User: The target is a KH type-2 domain-containing protein from unclassified Candidatus Pelagibacter.

Target sequence: MSKSKFFAEITREAIFRFTNQEIPYQTNVITQKVIRTKSVKIYQNLVVKNKNQQRIIIGKSGKMLKLIGQYSRKQLEEILKSKVHLFLNVIVGN

Starting binder: EEEEESEDELDSEILRIIARYLGELLRKMGDKEIKKGYKSLSKKHKKKINKYAKKAKKGPKLSKKERRTGRLAARAALRLLKEEEEEEEQ

Here is the predicted structure of the unmutated complex.
Amino acid sequence: MSKSKFFAEITREAIFRFTNQEIPYQTNVITQKVIRTKSVKIYQNLVVKNKNQQRIIIGKSGKMLKLIGQYSRKQLEEILKSKVHLFLNVIVGN
Amino acid sequence: EEEEESEDELDSEILRIIARYLGELLRKMGDKEIKKGYKSLSKKHKKKINKYAKKAKKGPKLSKKERRTGRLAARAALRLLKEEEEEEEQ
């Protein structure tokens, strides 16, 4: 079980919490980069099927994406016992 | 070659935390989703989880906050293992 896939699944759980179940199943979360220094920096792309799903995940003024990121970051900090900086980007794929 | 590990092998400490949460939840009638996910796994993956759960018994007890996070971590891990099994069936 890879570290990158595990971190991505934690973020998918956050998407489940704040969106409809269809959206998490249609969103591919990919961990692009993990940098460990005094803290852990994690970069993830949320790959969605279309612009409508992108709007839903970002939410009004980016508020939904902020909620998703804060939730995922807090869970990762508890799991890793380290400060985590989580950077999310929502892109439309295929 | 007979390597079972990926390039970014999951840290042994993270696996131990996941197994500890799974062990506690399985014993105490935990989340139905977690129990269903565990039961649906192959014998290979069940053996791996049980191995780590035995090692995790010696660790410190989890706080209420840690249990909530561990439930999420356990669900994530079970989902990934099931996806691996489905890919192998294809």

Model: Every structure and effect on binding here is a model's prediction, with no assay behind it.

User: Does D8E improve the binder's grip on the target?

Model: No, it's predicted to be roughly neutral, so the starting design remains the reference for comparison. In the binder's first helix, D8 makes a backbone hydrogen bond with target K3. E8 has no lasting contact, but binder I14 now meets K3, perhaps compensating.

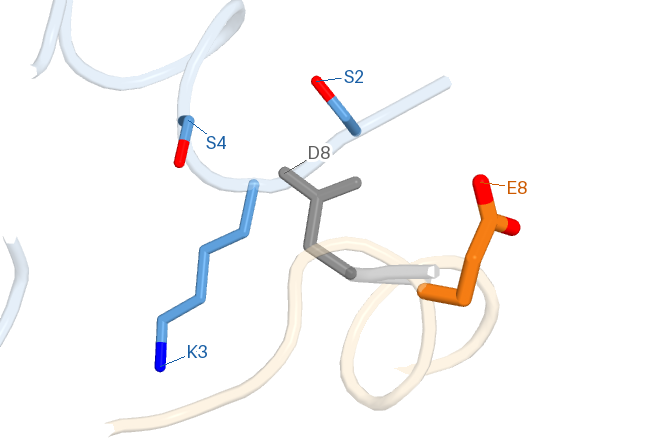
D8E near target S2, K3 and S4, with the old side chain gray, the new one orange and target residues blue. Only one of the repeated predictions is pictured each time, with dashes for its possible hydrogen bonds; the discussion ignores those that don't recur across predictions.

User: Tell me plainly whether L10W helps or harms.

Model: It helps predicted binding and becomes the reference. L10, in the first helix, rests against target M1, K3 and F6 and makes a backbone hydrogen bond with M1. The bulkier W10 only grazes target S2, so these contacts don't explain the gain.

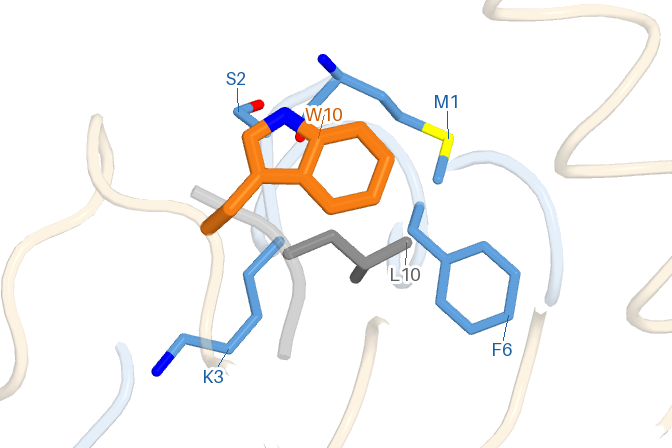
L10W with target M1, S2, K3 and F6.

User: Is binding diminished with W10F and M29E?

Model: No, predicted binding is about level, and the reference stands. F10 restores the backbone bond to target M1 and lies against M1 and S2. Binder position 29 stays off the target with either residue.

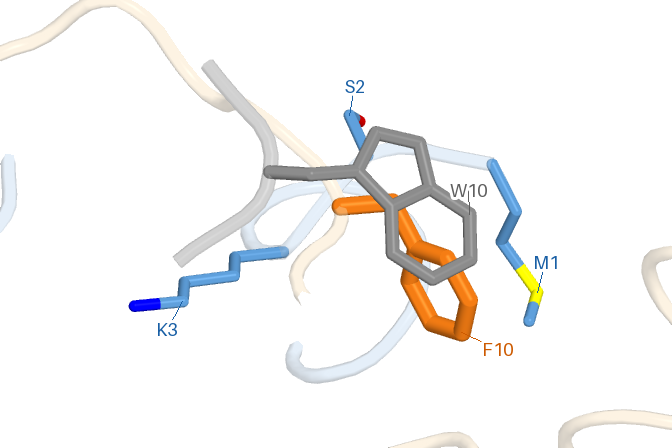
W10F beside target M1, S2 and K3.

User: Verdict on L72I with R79K?

Model: Beneficial in the model, and both carry forward. In the binder's fourth helix, branched I72 keeps target E13 and Q75 but trades I10 for Y71. K79 retains arginine's salt bridge to target E9 and also nestles against it, though near the positive R12. Binder I17 loses target I79. This step can't apportion the credit.

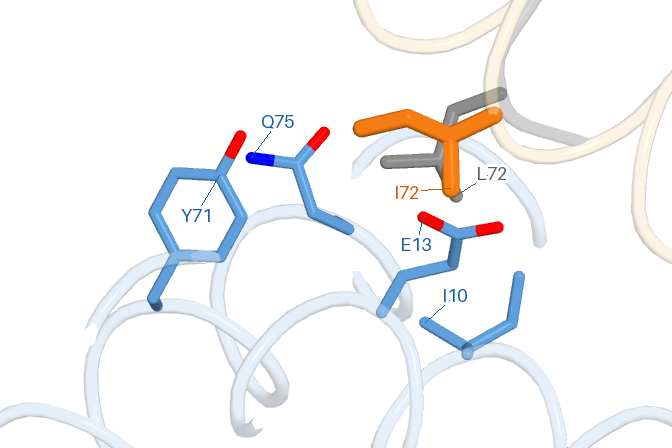
L72I among target I10, E13, Y71 and Q75.

User: Would you expect I72F with E87K to loosen the hold?

Model: Yes, the predicted hold loosens, so both are dropped. Where I72 sits against target E13, Y71 and Q75, F72 merely brushes the last two, and binder R75 loses its salt bridge to target E13. The rigid ring may fit poorly, although E87K, off the interface, could contribute.

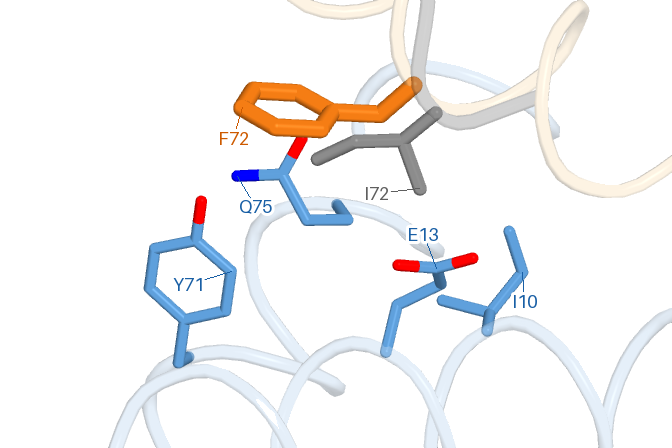
I72F with target I10, E13, Y71 and Q75.

User: Do D11L, I18F, R75Y and E84R together improve binding?

Model: No, they make predicted binding far worse and are discarded. In the reference, D11 skims target M1, I18 leans on F6, R75 pairs with E13, and E84 hydrogen-bonds to M1's backbone. The variant can't be placed reliably, so new contacts are unknown. Lost polar pairings or crowding are plausible causes.

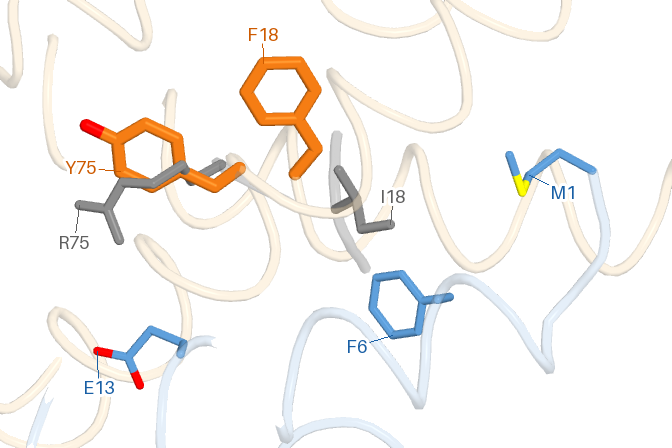
I18F and R75Y with target M1, F6 and E13.

User: Does D11E help or harm?

Model: Neither, really, by the prediction, so D11 stays. The longer glutamate turns a glancing touch on target M1 into closer contact and a hydrogen bond to its backbone. Bonding to a possibly mobile chain end may be worth little here.

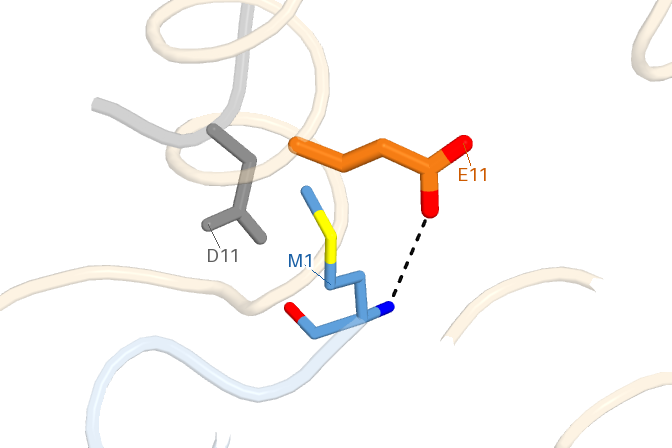
D11E beside target M1.

User: Is binding diminished in the variant with L26I and I72L?

Model: No, predicted binding is enhanced, making this the reference. Position 26, in the first helix, stays clear of the target. L72 regains target I10 and keeps E13 while leaving Y71 and Q75, and binder R75's bridge to target E13 disappears. Leucine may suit the hydrophobic I10, but each direction of this swap accompanies a gain alongside another change, so neither residue is clearly superior.

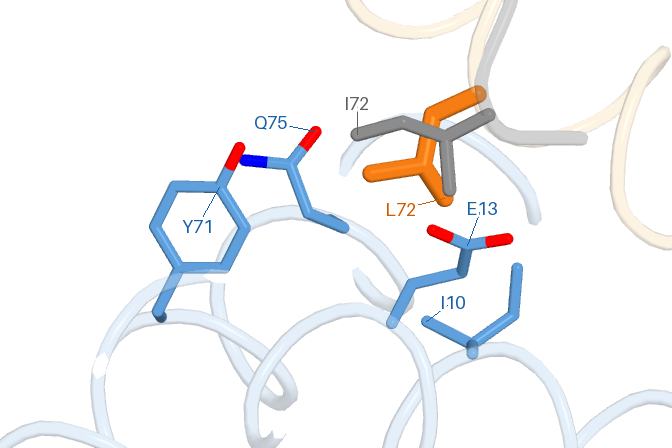
I72L with target I10, E13, Y71 and Q75.

User: Your verdict on W10F, S12Q, I14L and K46R?

Model: Predicted to be beneficial, and all four are kept. In the reference, W10 by now occupies a largely hydrophobic patch formed by target K3, F7, R36, V40 and L80, and F10 meets the same residues. L14, like I14, touches target K3 and F6, while positions 12 and 46 remain off the interface. Binder I18 adds target M1. A subtly better fit is possible, but no swap is isolated.

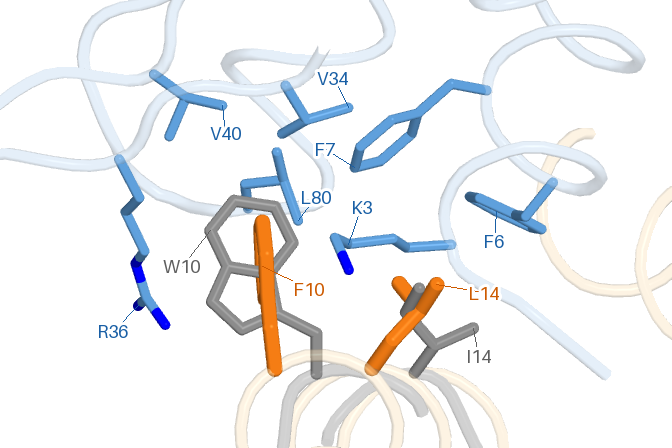
W10F and I14L with target K3, F6, F7, V34, R36, V40 and L80.

User: Should E13Q with E84Y loosen the hold?

Model: Yes, the modelled hold loosens greatly, and the reference stands. Binder E13 forms a salt bridge with target R36, and E84 hydrogen-bonds to M1's backbone. The variant has no dependable placement. Both swaps remove a negative charge from an interacting position, and either loss could be responsible.

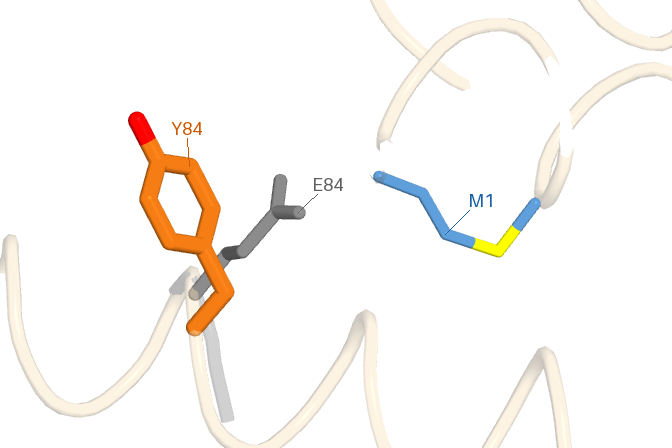
E84Y near target M1, with the variant laid onto the earlier design's pose.

User: Does I17F improve binding?

Model: No, it's predicted to make binding far worse, so I17 stays. Both side chains touch target I79, but with the ring, binder L14 loses target K3 and binder I18 loses M1. The extra bulk may displace the first helix. Binder R75 regains its bridge to target E13 without rescuing the design.

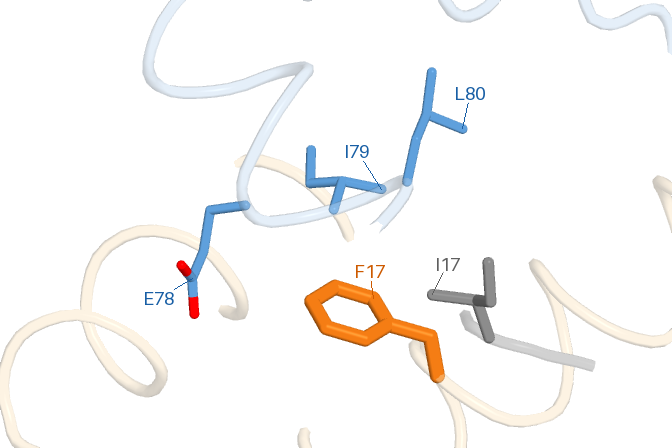
I17F beside target E78, I79 and L80.

User: Plainly, does I18V help or harm?

Model: It helps, according to the model, and gives a new reference. One carbon smaller, valine keeps target F6 and gives up M1, while binder D11 gains a salt bridge with target K3. The trim may let the first helix settle more comfortably.

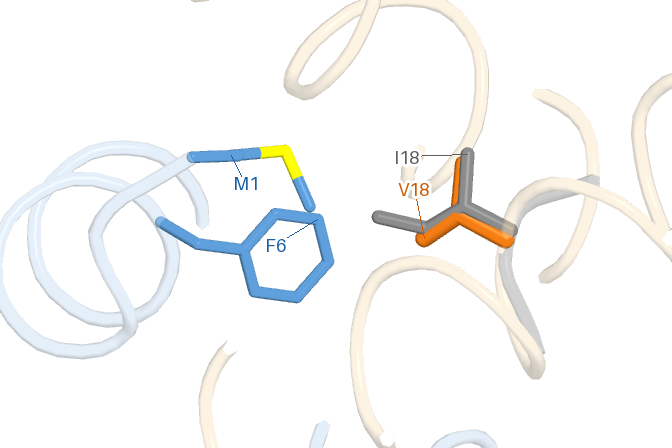
I18V with target M1 and F6.

User: Is binding diminished by L25M with G59M?

Model: Yes, sharply in the prediction, and neither is kept. Position 25 in the first helix and 59 in a loop have no lasting target contact before or after. Yet binder F10 loses target V34 and V40, and D11's bridge to target K3 breaks. The effect seems indirect, perhaps through altered internal packing or the loss of a flexible glycine.

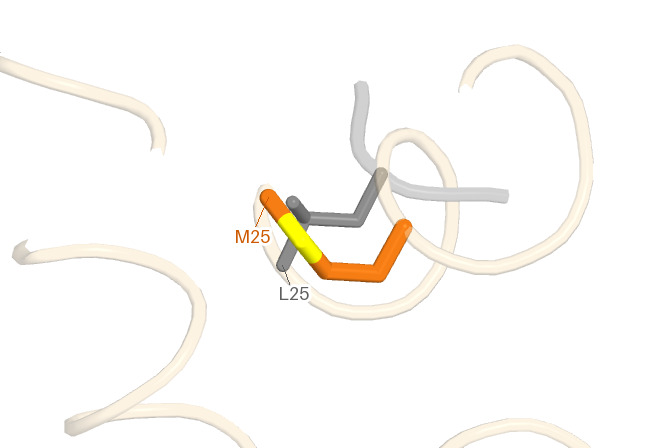
L25M, with no target residue close enough to draw.

User: Verdict on I17T?

Model: Strongly detrimental in the model, so it is dropped. I17 lies against target I79 and L80, whereas the smaller, polar threonine only grazes I79. Binder F10 loses target V34 and V40, and D11 loses S2, although binder E7 gains a salt bridge to K3. Together with I17F, this suggests the spot needs a hydrophobic side chain of about isoleucine's size.

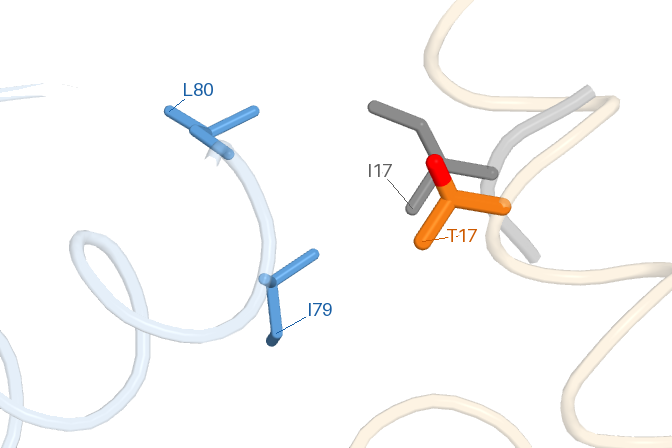
I17T beside target I79 and L80.

User: Would K79R loosen the hold?

Model: Yes, it's expected to loosen it greatly, so K79 stays. The lysine lies along target E9 and forms a salt bridge with it, close to target R12. With arginine, the model finds no trustworthy arrangement. The charge is the same, so the broader tip may be the trouble, though no new contacts are available to confirm it.

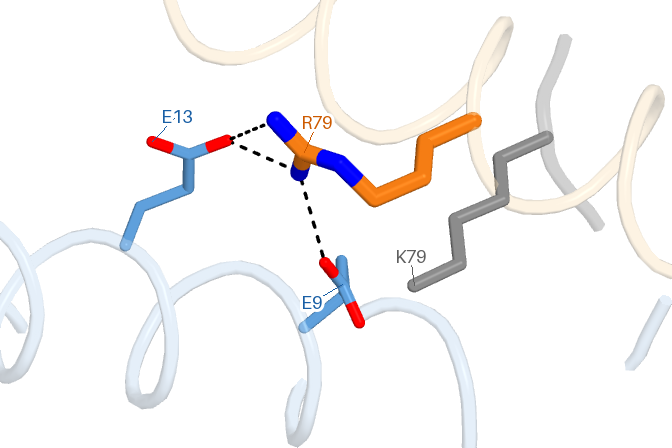
K79R with target E9 and E13.

User: Does S6G improve binding?

Model: No, it's roughly neutral in the prediction, and the reference is unchanged. Neither residue, near the start of the first helix, engages the target, which may be why losing the side chain matters little.

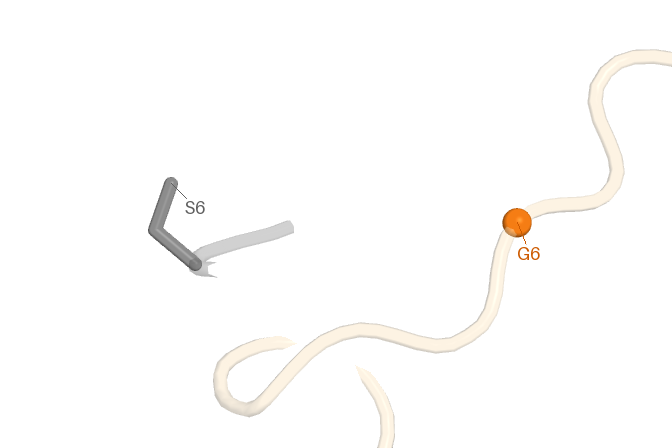
S6G, with the old binder laid onto the new pose and no target residue close enough to draw.

User: Tell me whether F10Q helps or harms.

Model: It harms predicted binding and isn't kept. F10 reaches target K3, F7, V34, R36, V40 and L80. Q10 retains only K3, adding a hydrogen bond there, and binder D11's salt bridge to K3 is lost. A polar amide apparently can't replace a ring covering this greasy patch.

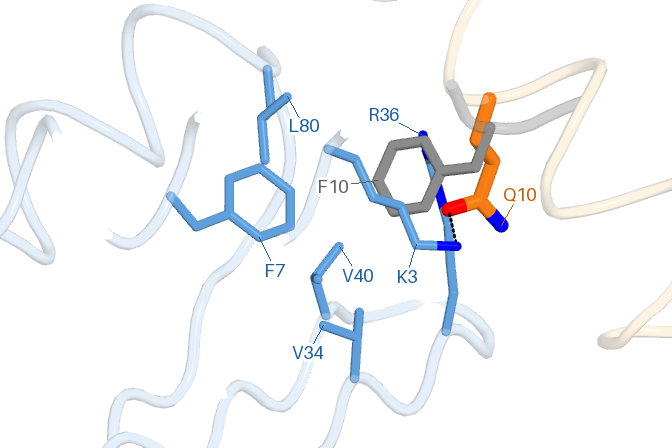
F10Q with target K3, F7, V34, R36, V40 and L80.

User: Is binding diminished with E7D and K79R?

Model: Yes, predicted binding is much diminished, and the reference stands. Unlike E7, D7 hydrogen-bonds to target S2. R79 keeps target E9 and adds a salt bridge to E13, still near R12, and binder A76 gains E9. But binder F10 loses target V34, R36 and V40, which may outweigh those additions. K79R fares badly alone too, making it the likelier cause.

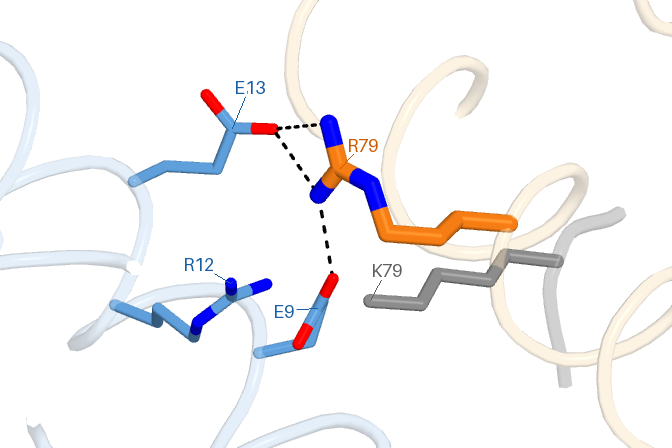
K79R with target E9, R12 and E13.

User: Which design comes out best overall?

Model: The reference set by I18V, predicted to bind far better than the start, with a confidently modelled interface. It carries L10F, S12Q, I14L, I18V, L26I, K46R and R79K.

Final sequence: EEEEESEDEFDQELLRIVARYLGELIRKMGDKEIKKGYKSLSKKHRKKINKYAKKAKKGPKLSKKERRTGRLAARAALKLLKEEEEEEEQ

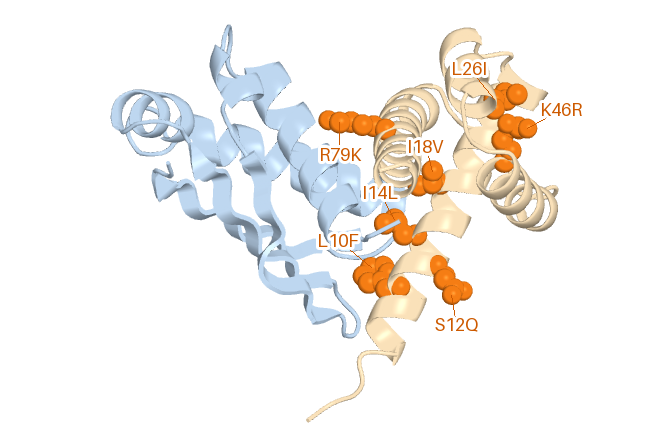
The final complex, with the target pale blue, the binder pale orange and side chains that differ from the start as orange spheres.

User: What does this target want from a binder?

Model: The predictions favor hydrophobic faces on the first and fourth helices, edged with charged partners. On the first, they favor an aromatic residue at 10 for the patch around target F7, V34, V40 and L80, isoleucine at 17 against target I79 and L80, and leucine at 14 and a compact valine at 18 against target F6. Binder D11 and E13 supply acids for target K3 and R36.

On the fourth, they favor leucine or isoleucine at 72 near target E13, and lysine at 79 for target E9. Binder E84 bonds to target M1's backbone, though it is never changed alone. Binder T69, A73, A76, A77 and L80 also line the interface but go untested.

The predictions disfavor glutamine at 10, a bulky or polar residue at 17, and arginine at 79 in this final setting. Less certainly, they warn against a ring at 72, removing the acids at 13 and 84, and the L25M and G59M pair. Added hydrogen bonds or salt bridges don't reliably improve predicted binding, especially when hydrophobic contacts are lost in exchange.